# Reading a minibinder's interface with a DUF1805 protein

The target is a DUF1805 domain-containing protein from the Terrabacteria group, possibly a single domain of it: MITVNPLEVEGMFFTAITVELPKTNLLMISNEIGYIMCGALDVDLLNDKLKDRDVIAARAVGVKTIDELLHAPLQKITDASKAFGWEVGMIGKDALIKIS

The starting design is a minibinder of 93 residues: HNSSNMSKAEKAAKEKLFLKLLVELEKILKEVLKKVIKRYKKKAKKGDKDAEEDKKYIKKLFPELIQAYKMQGTPTAIALVVAIAYAILNYLQ

Predicted starting complex, target first:
């Protein structure tokens, strides 16, 4: 089951997405510019296979809920996300604010 | 006042890009789904009793991913849907 809910961060709107798999959940928070995702995100795939799309994305590891994802440090980011000031170690919430 | 001033040419270009990206997305998801099915076949041969039911569940997510792109229609949406599809595949490793 895929669940989609609005998420407000400091007056700015995002979409929280959860994909339920038999033994785990995939977690994402997105807007029209970019997204952060749980540790299942293959950042290298985005930089290679989707290089021409300049994908703004990052992953955070060890998160089990949307709230945990929102407050976790980014472990890896796409090359294109650097233009929005994203950095490894940045808290997910702070990264989302930079693309709103 | 400027938020909705798209010319006829701009609307046609946006629709053309949307359709091009949809074709590309469908091709990518078809290839990922083939790999997902292959991995479930291996699980079933190794005696995984849940493999057939889990396969049926996972297969239903792929049409939902296509619909999610169609509802959003943006380049960010295609990158997100592709990321989800590959995350599902990696979950099966």
């Amino acid at each position: 089951m895929i669940t989609v809910n609005p998420l407000e961060v400091e007056g700015m709107f995002f979409t929280a997405i959860t994909v339920e798999l038999p033994k785990t959940n995939l977690l994402m928070i997105s807007n029209e510019i970019g997204y952060i995702m749980c540790g299942a995100l293959d950042v290298d795939l985005l930089n290679d296979k989707l290089k021409d799309r300049d994908v703004i994305a990052a992953r955070a590891v060890g998160v089990k809920t949307i709230d945990e994802l929102l407050h976790a440090p980014l472990q890896k980011i796409t090359d294109a996300s650097k233009a929005f000031g994203w950095e490894v170690g940045m808290i997910g919430k702070d990264a989302l604010i930079k693309i709103s | 006042h400027n938020s909705s001033n798209m010319s006829k040419a701009e609307k046609a270009a946006k629709e053309k890009l949307f359709l091009k990206l949809l074709v590309e997305l469908e091709k990518i998801l078809k290839e990922v789904l083939k790999k997902v099915i292959k991995r479930y076949k291996k699980k079933a041969k190794k005696g995984d009793k849940d493999a057939e039911e889990d396969k049926k569940y996972i297969k239903k997510l792929f049409p939902e991913l296509i619909q999610a792109y169609k509802m959003q229609g943006t380049p960010t949406a295609i990158a997100l849907v592709v990321a989800i599809a590959y995350a599902i595949l990696n979950y099966l490793q």

The site is built around the target's β-strands, which offer largely nonpolar side chains such as I2, V19, L21, L26, M28 and Y35. Loops around P22, E32 and A40 border them, along with a helical stretch carrying L45, L50 and R53. The binder's third helix covers most of this surface, its second helix runs past the target's N-terminus and P22, and its first helix reaches the target's R53.

Nothing here is measured: the structures are predicted, and every effect on binding is a judgment drawn from a model's rating of the interface. Each round makes one change to the current lead, meaning the best design so far.

## Around R53 and the target's first strands

Does E24D, which shortens an acidic side chain on the binder's first helix, make a difference? In the starting design, E24 forms a salt bridge with the target's R53. Predicted affinity is lower, so the starting design remains the current lead. D24 holds no steady contact with the target. The binder's A79 also loses its backbone hydrogen bond to target Y35, although binder L65 picks up target I2. Aspartate keeps the charge but is one methylene shorter, probably too short to hold the arginine.

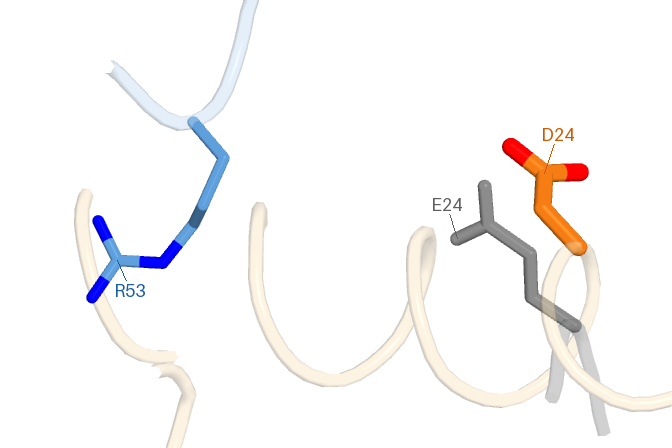
E24D beside the target's R53, with the old side chain in gray, the new one in orange and the target in blue. Each close-up shows one of several predicted models, with close polar atoms joined by dashes; a bond that most other predictions lack is treated as absent in the text.

What happens with A68L, where an alanine on the second helix has no lasting contact with the target? Predicted affinity is much higher, and this variant becomes the current lead. L68 reaches the target's I17. Nearby, the binder's E64 and L65 settle against target I2, with E64 also hydrogen-bonding to its backbone. The leucine seems to fill a nonpolar gap that alanine cannot span, helping to seat this stretch of helix on the strands.

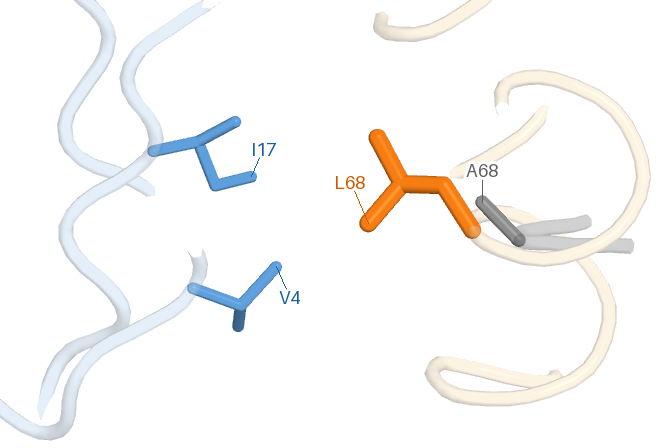
A68L with the target's V4 and I17.

How does an aromatic ring fare on the same helix, in L61Y? In the current lead, L61 rests against the target's M1. The result is a far lower predicted affinity, and the leucine stays. The model cannot place this variant on the target with confidence, so there are no new contacts to interpret. One possibility is that the longer, stiffer tyrosine does not fit beside the target's N-terminus.

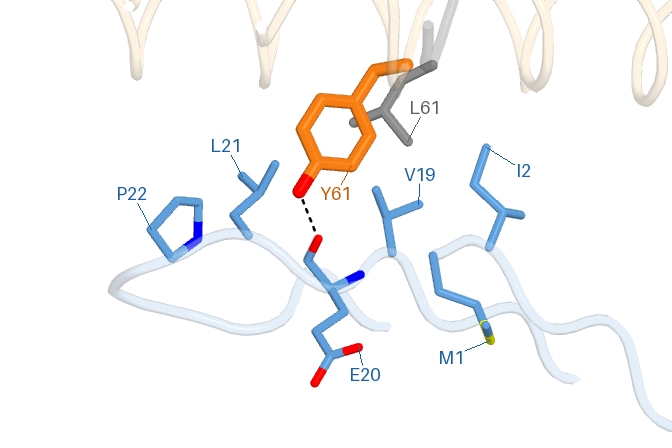
L61Y among the target's M1, I2, V19, E20, L21 and P22.

Does L21F, on the binder's first helix, alter things? The binder's L21 only grazes the target's R53. Predicted affinity is about the same, and the change is not carried forward. The phenylalanine makes equally faint contact with that arginine, which suggests this position is too peripheral for added bulk to count.

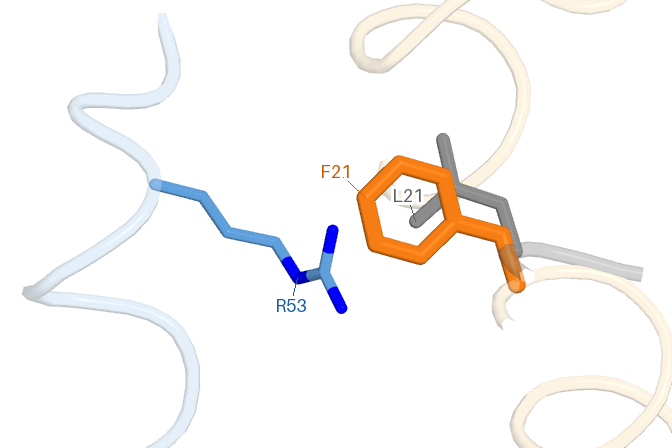
The binder's L21F change near the target's R53.

What does removing a hydroxyl do in Y57F? The binder's Y57 hydrogen-bonds to the backbone of target M1 and E20, and lies against target E20, L21 and P22. Predicted affinity comes out far lower, so the tyrosine is kept. F57 makes neither hydrogen bond and merely brushes target L21. The binder's D54 loses target P22 and its V82 loses target L50, while its L61 and E64 gain contact with target I2 and M1, respectively. The hydroxyl likely pins the ring between two stretches of target backbone, a job that a plain phenyl ring cannot do.

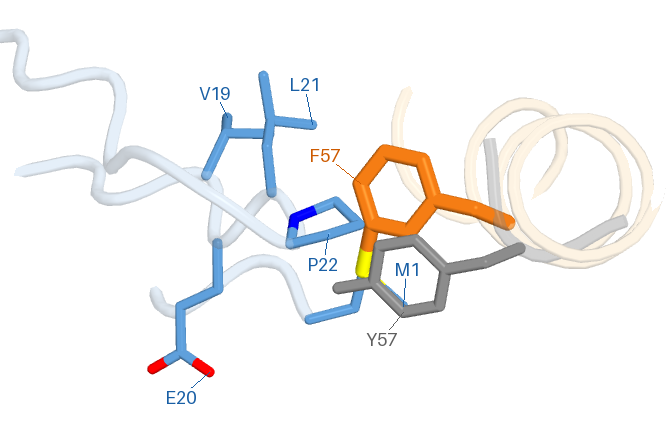
Y57F with the target's M1, V19, E20, L21 and P22.

## Along the target's helical stretch

How does the interface respond to V82T, at a third-helix valine that touches the target's L50? Predicted affinity hardly moves, and the current lead keeps V82. Threonine maintains the same contact. It has nearly the shape of valine, with a hydroxyl in place of one methyl, so shape may matter more here than a fully nonpolar surface.

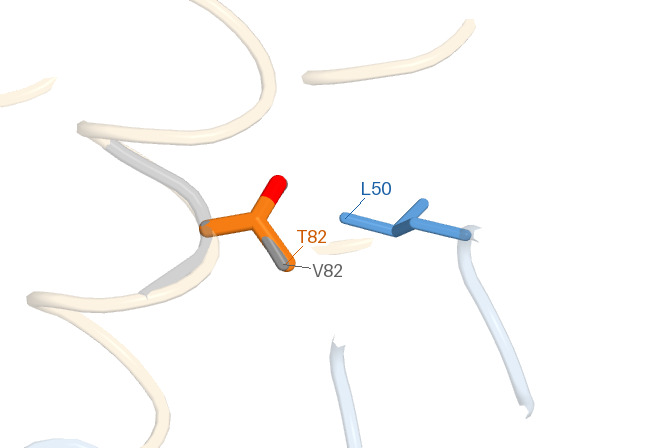
V82T next to the target's L50.

And I78F, one helical turn away, where the binder's isoleucine leans on the target's R53? Predicted affinity is higher, and I78F joins A68L in the current lead. F78 has the same partner, so the contacts alone do not explain the gain. A flat aromatic ring may offer arginine a broader surface, perhaps with a cation–π attraction to its charged end.

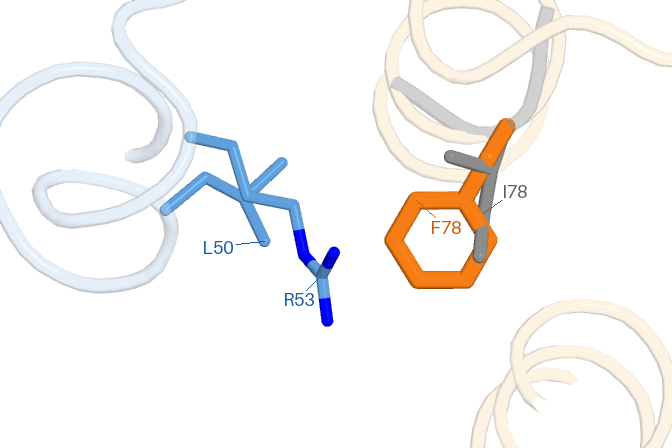
I78F with the target's L50 and R53.

## Across the face of the sheet

What comes of A83I, which enlarges a binder alanine that lightly touches the target's Y35, L41 and L46? Predicted affinity is much lower, and the alanine stays. I83 presses against all of those residues and target M37 as well. Meanwhile, the binder's T76 loses its hold on target I33 and G34, including the hydrogen bond to the I33 backbone. The isoleucine may act as a wedge, making contacts locally while lifting the start of the helix off the target's loop.

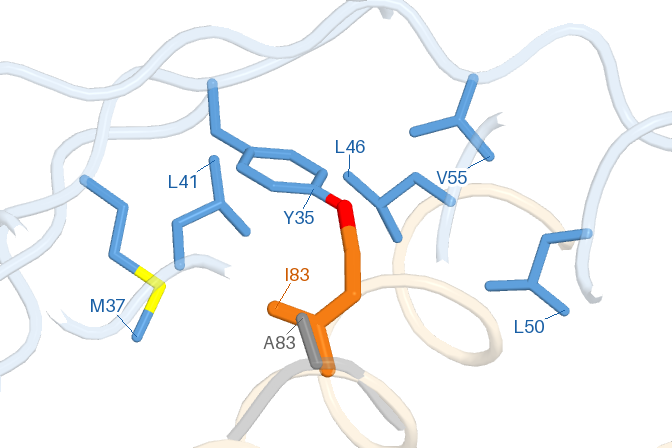
A83I surrounded by the target's Y35, M37, L41, L46, L50 and V55.

What about I84W next door, where the binder's isoleucine sits on the target's V19 and M28? This variant has lower predicted affinity and is set aside. The tryptophan spreads over target I17, V19, L26, L27, M28 and M37. The binder's A87 also reaches target M37, and its N90 hydrogen-bonds to the backbone of target A40. Yet binder T76 again lets go of target I33 and G34. Making room for the large ring appears to shift the helix, so touching more of the target need not mean fitting it better.

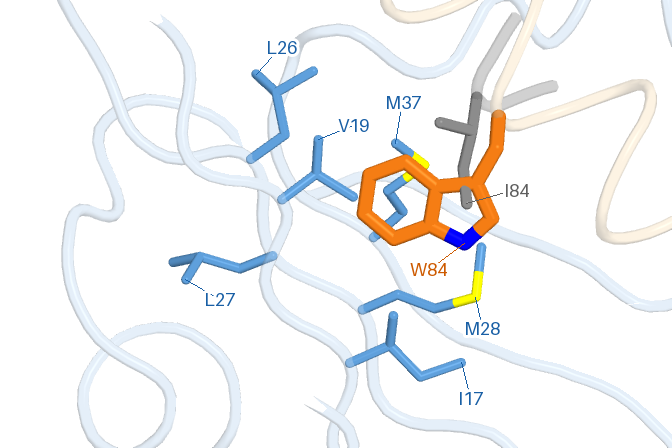
I84W over the target's I17, V19, L26, L27, M28 and M37.

Does a longer, more flexible side chain matter in I58M? On the binder's second helix, I58 meets the target's P22. Predicted affinity is essentially unchanged, and the current lead stands. M58 touches both L21 and P22 of the target. Binder L61 gains target I2 and V19, and binder Y86 gains target K49, but binder A87 loses target L26. These small rearrangements may simply balance out.

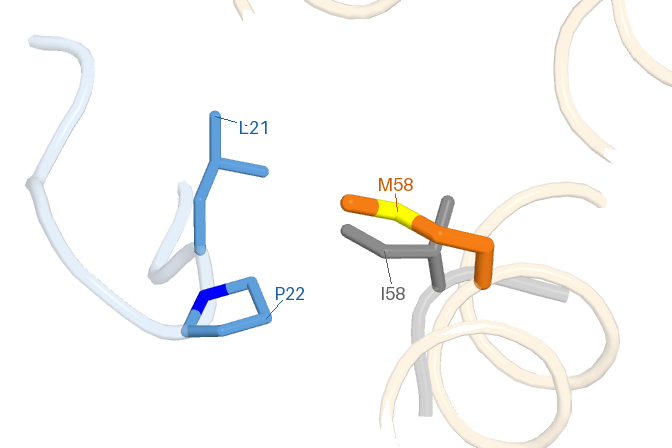
I58M beside the target's L21 and P22.

What is the effect of moving a branch point, as in L80I? The binder's L80 nestles against the target's M28 and Y35. Predicted affinity ends up lower, so leucine is retained. I80 keeps both partners, but binder T76 no longer rests against target I33. Isoleucine branches at the β-carbon, right beside the backbone, and that shape probably fits this spot less comfortably even though its size is the same.

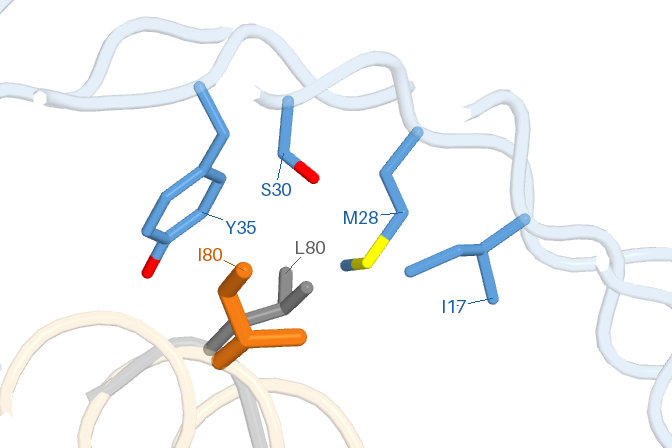
L80I with the target's I17, M28, S30 and Y35.

## The sheet and its bordering loops

How does trading a charge for a hydrophobic group play out in E64I? The binder's E64 lies against the target's I2 and hydrogen-bonds to its backbone. Predicted affinity is far lower, and the change is dropped. I64 contacts target M1, I2, V19 and L21, but the binder now sits in a different pose. An isoleucine side chain cannot hydrogen-bond, so the glutamate's polar link may be part of what keeps the helix in register.

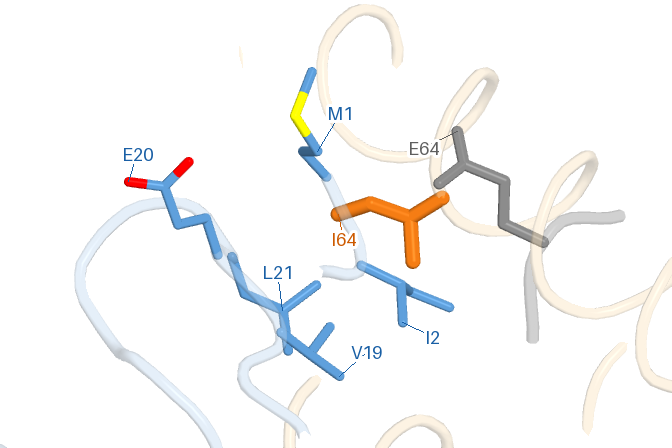
E64I with the target's M1, I2, V19, E20 and L21, showing the old binder laid onto the new pose.

What if a charge is added instead, with A87D? The binder's A87 is tucked against the target's L26 and A40. Here predicted affinity is lower, and the alanine remains. D87 keeps those neighbors, adds target G39, and hydrogen-bonds to the backbone of target A40 and L41. Stripping water from a carboxylate is costly, and the new bonds probably do not repay that cost in such nonpolar surroundings.

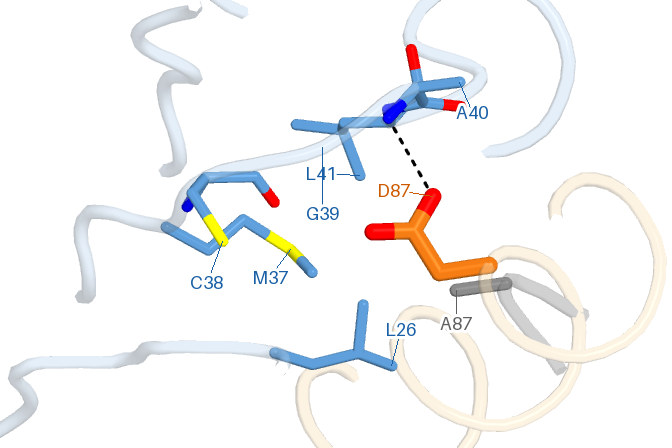
A87D among the target's L26, M37, C38, G39, A40 and L41.

Where does T76W leave the design? At the start of the binder's third helix, T76 hydrogen-bonds to the backbone of target E32 and I33 and fits against that loop from E32 to G34. Predicted affinity is lower than for the current lead, which keeps its threonine. W76 touches target N31 and E32 without those hydrogen bonds. The binder's I84, A87 and I88 lose target V19, L26 and L21, respectively. In exchange, binder L21 meets target R53, binder A83 meets target Y35, and binder N90 bonds to the backbone of target A40. A small polar residue seems to fasten this end of the helix in a way the bulky ring cannot.

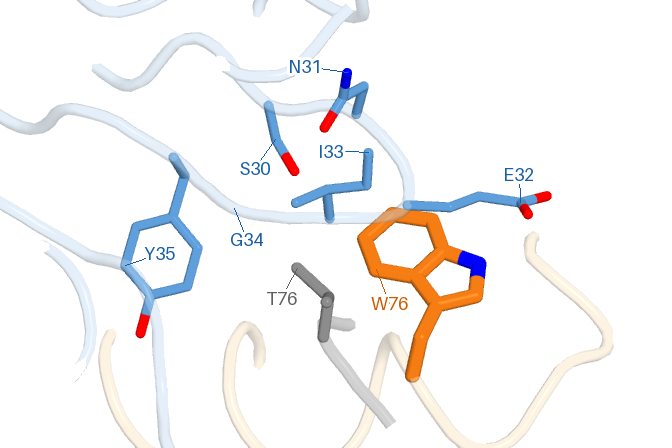
T76W along the target's S30, N31, E32, I33, G34 and Y35.

What follows from Q72F, at a second-helix glutamine that just skims the target's T15? There is no real shift in predicted affinity, so Q72 stays. The phenylalanine lies against target V4 and T15, while binder E64 loses its hydrogen bond to the backbone of target I2. The added packing and the lost bond may roughly cancel.

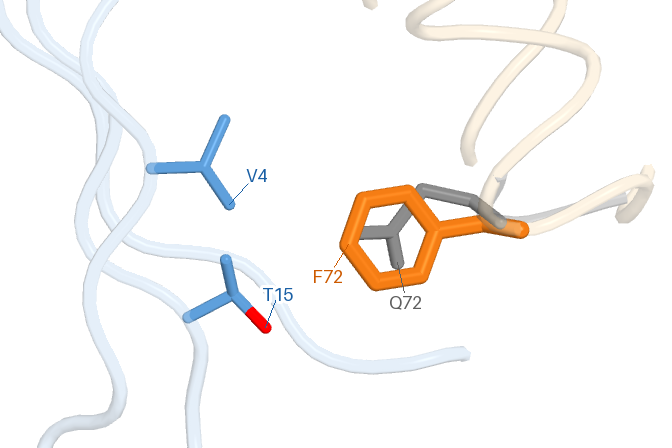
Q72F near the target's V4 and T15.

How does L80V, a smaller side chain where the binder's leucine meets the target's M28 and Y35, compare? It gives lower predicted affinity and is not adopted. V80 still reaches both residues, and binder A83 gains contact with target Y35, so the contacts offer no clear cause. Valine and isoleucine are both β-branched, which suggests that the position prefers leucine's more distant branch point, or its greater tendency to form a helix.

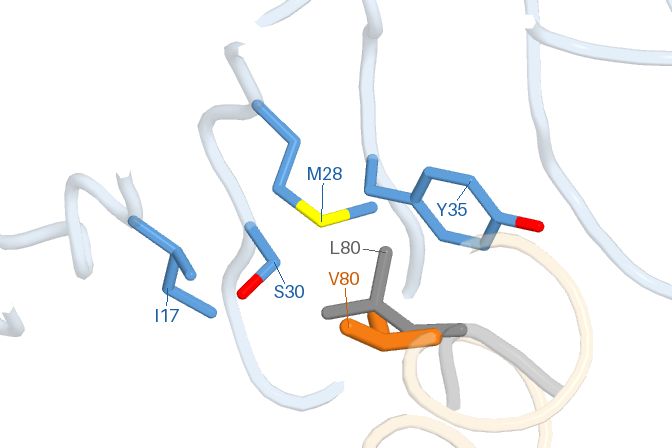
L80V with the target's I17, M28, S30 and Y35.

## The interface as a whole

The best design of the series is A68L/I78F, with a confidently modelled interface and a much higher predicted affinity than the starting design.

Its sequence is: HNSSNMSKAEKAAKEKLFLKLLVELEKILKEVLKKVIKRYKKKAKKGDKDAEEDKKYIKKLFPELIQLYKMQGTPTAFALVVAIAYAILNYLQ

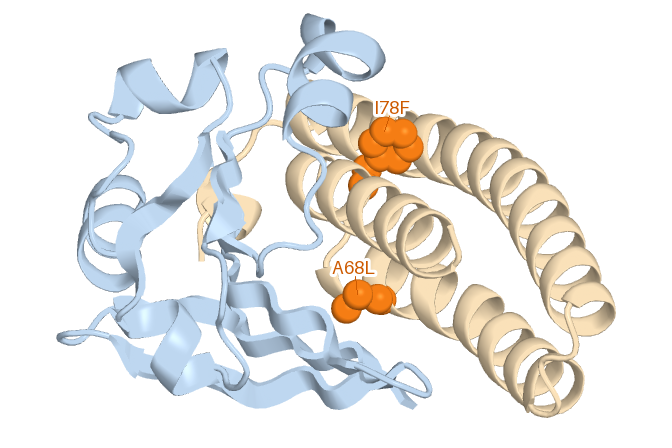
The whole final complex, with the target in pale blue, the binder in pale orange and the A68L/I78F side chains as orange spheres.

The predictions favor a nonpolar core held in register by well-placed polar groups. On the binder, those groups are a tyrosine at 57, a glutamate at 64 and a threonine at 76, all hydrogen-bonded to target backbone, plus a glutamate at 24 long enough to pair with the target's R53. Added bulk is favored in specific places: leucine at binder position 68, reaching target I17, and phenylalanine at 78, against target R53.

Where the fit already looks close, the predictions favor keeping the binder's leucines at 61 and 80, isoleucine at 84 and alanines at 83 and 87. Binder positions 21, 58, 72 and 82 each tolerate the one alternative tried, without a clear gain. The things to avoid, by the same predictions, are oversized side chains at 61, 83 and 84, β-branching at 80, a negative charge at 87, and giving up a hydrogen bond to the target's backbone at 57, 64 or 76 for more hydrophobic surface.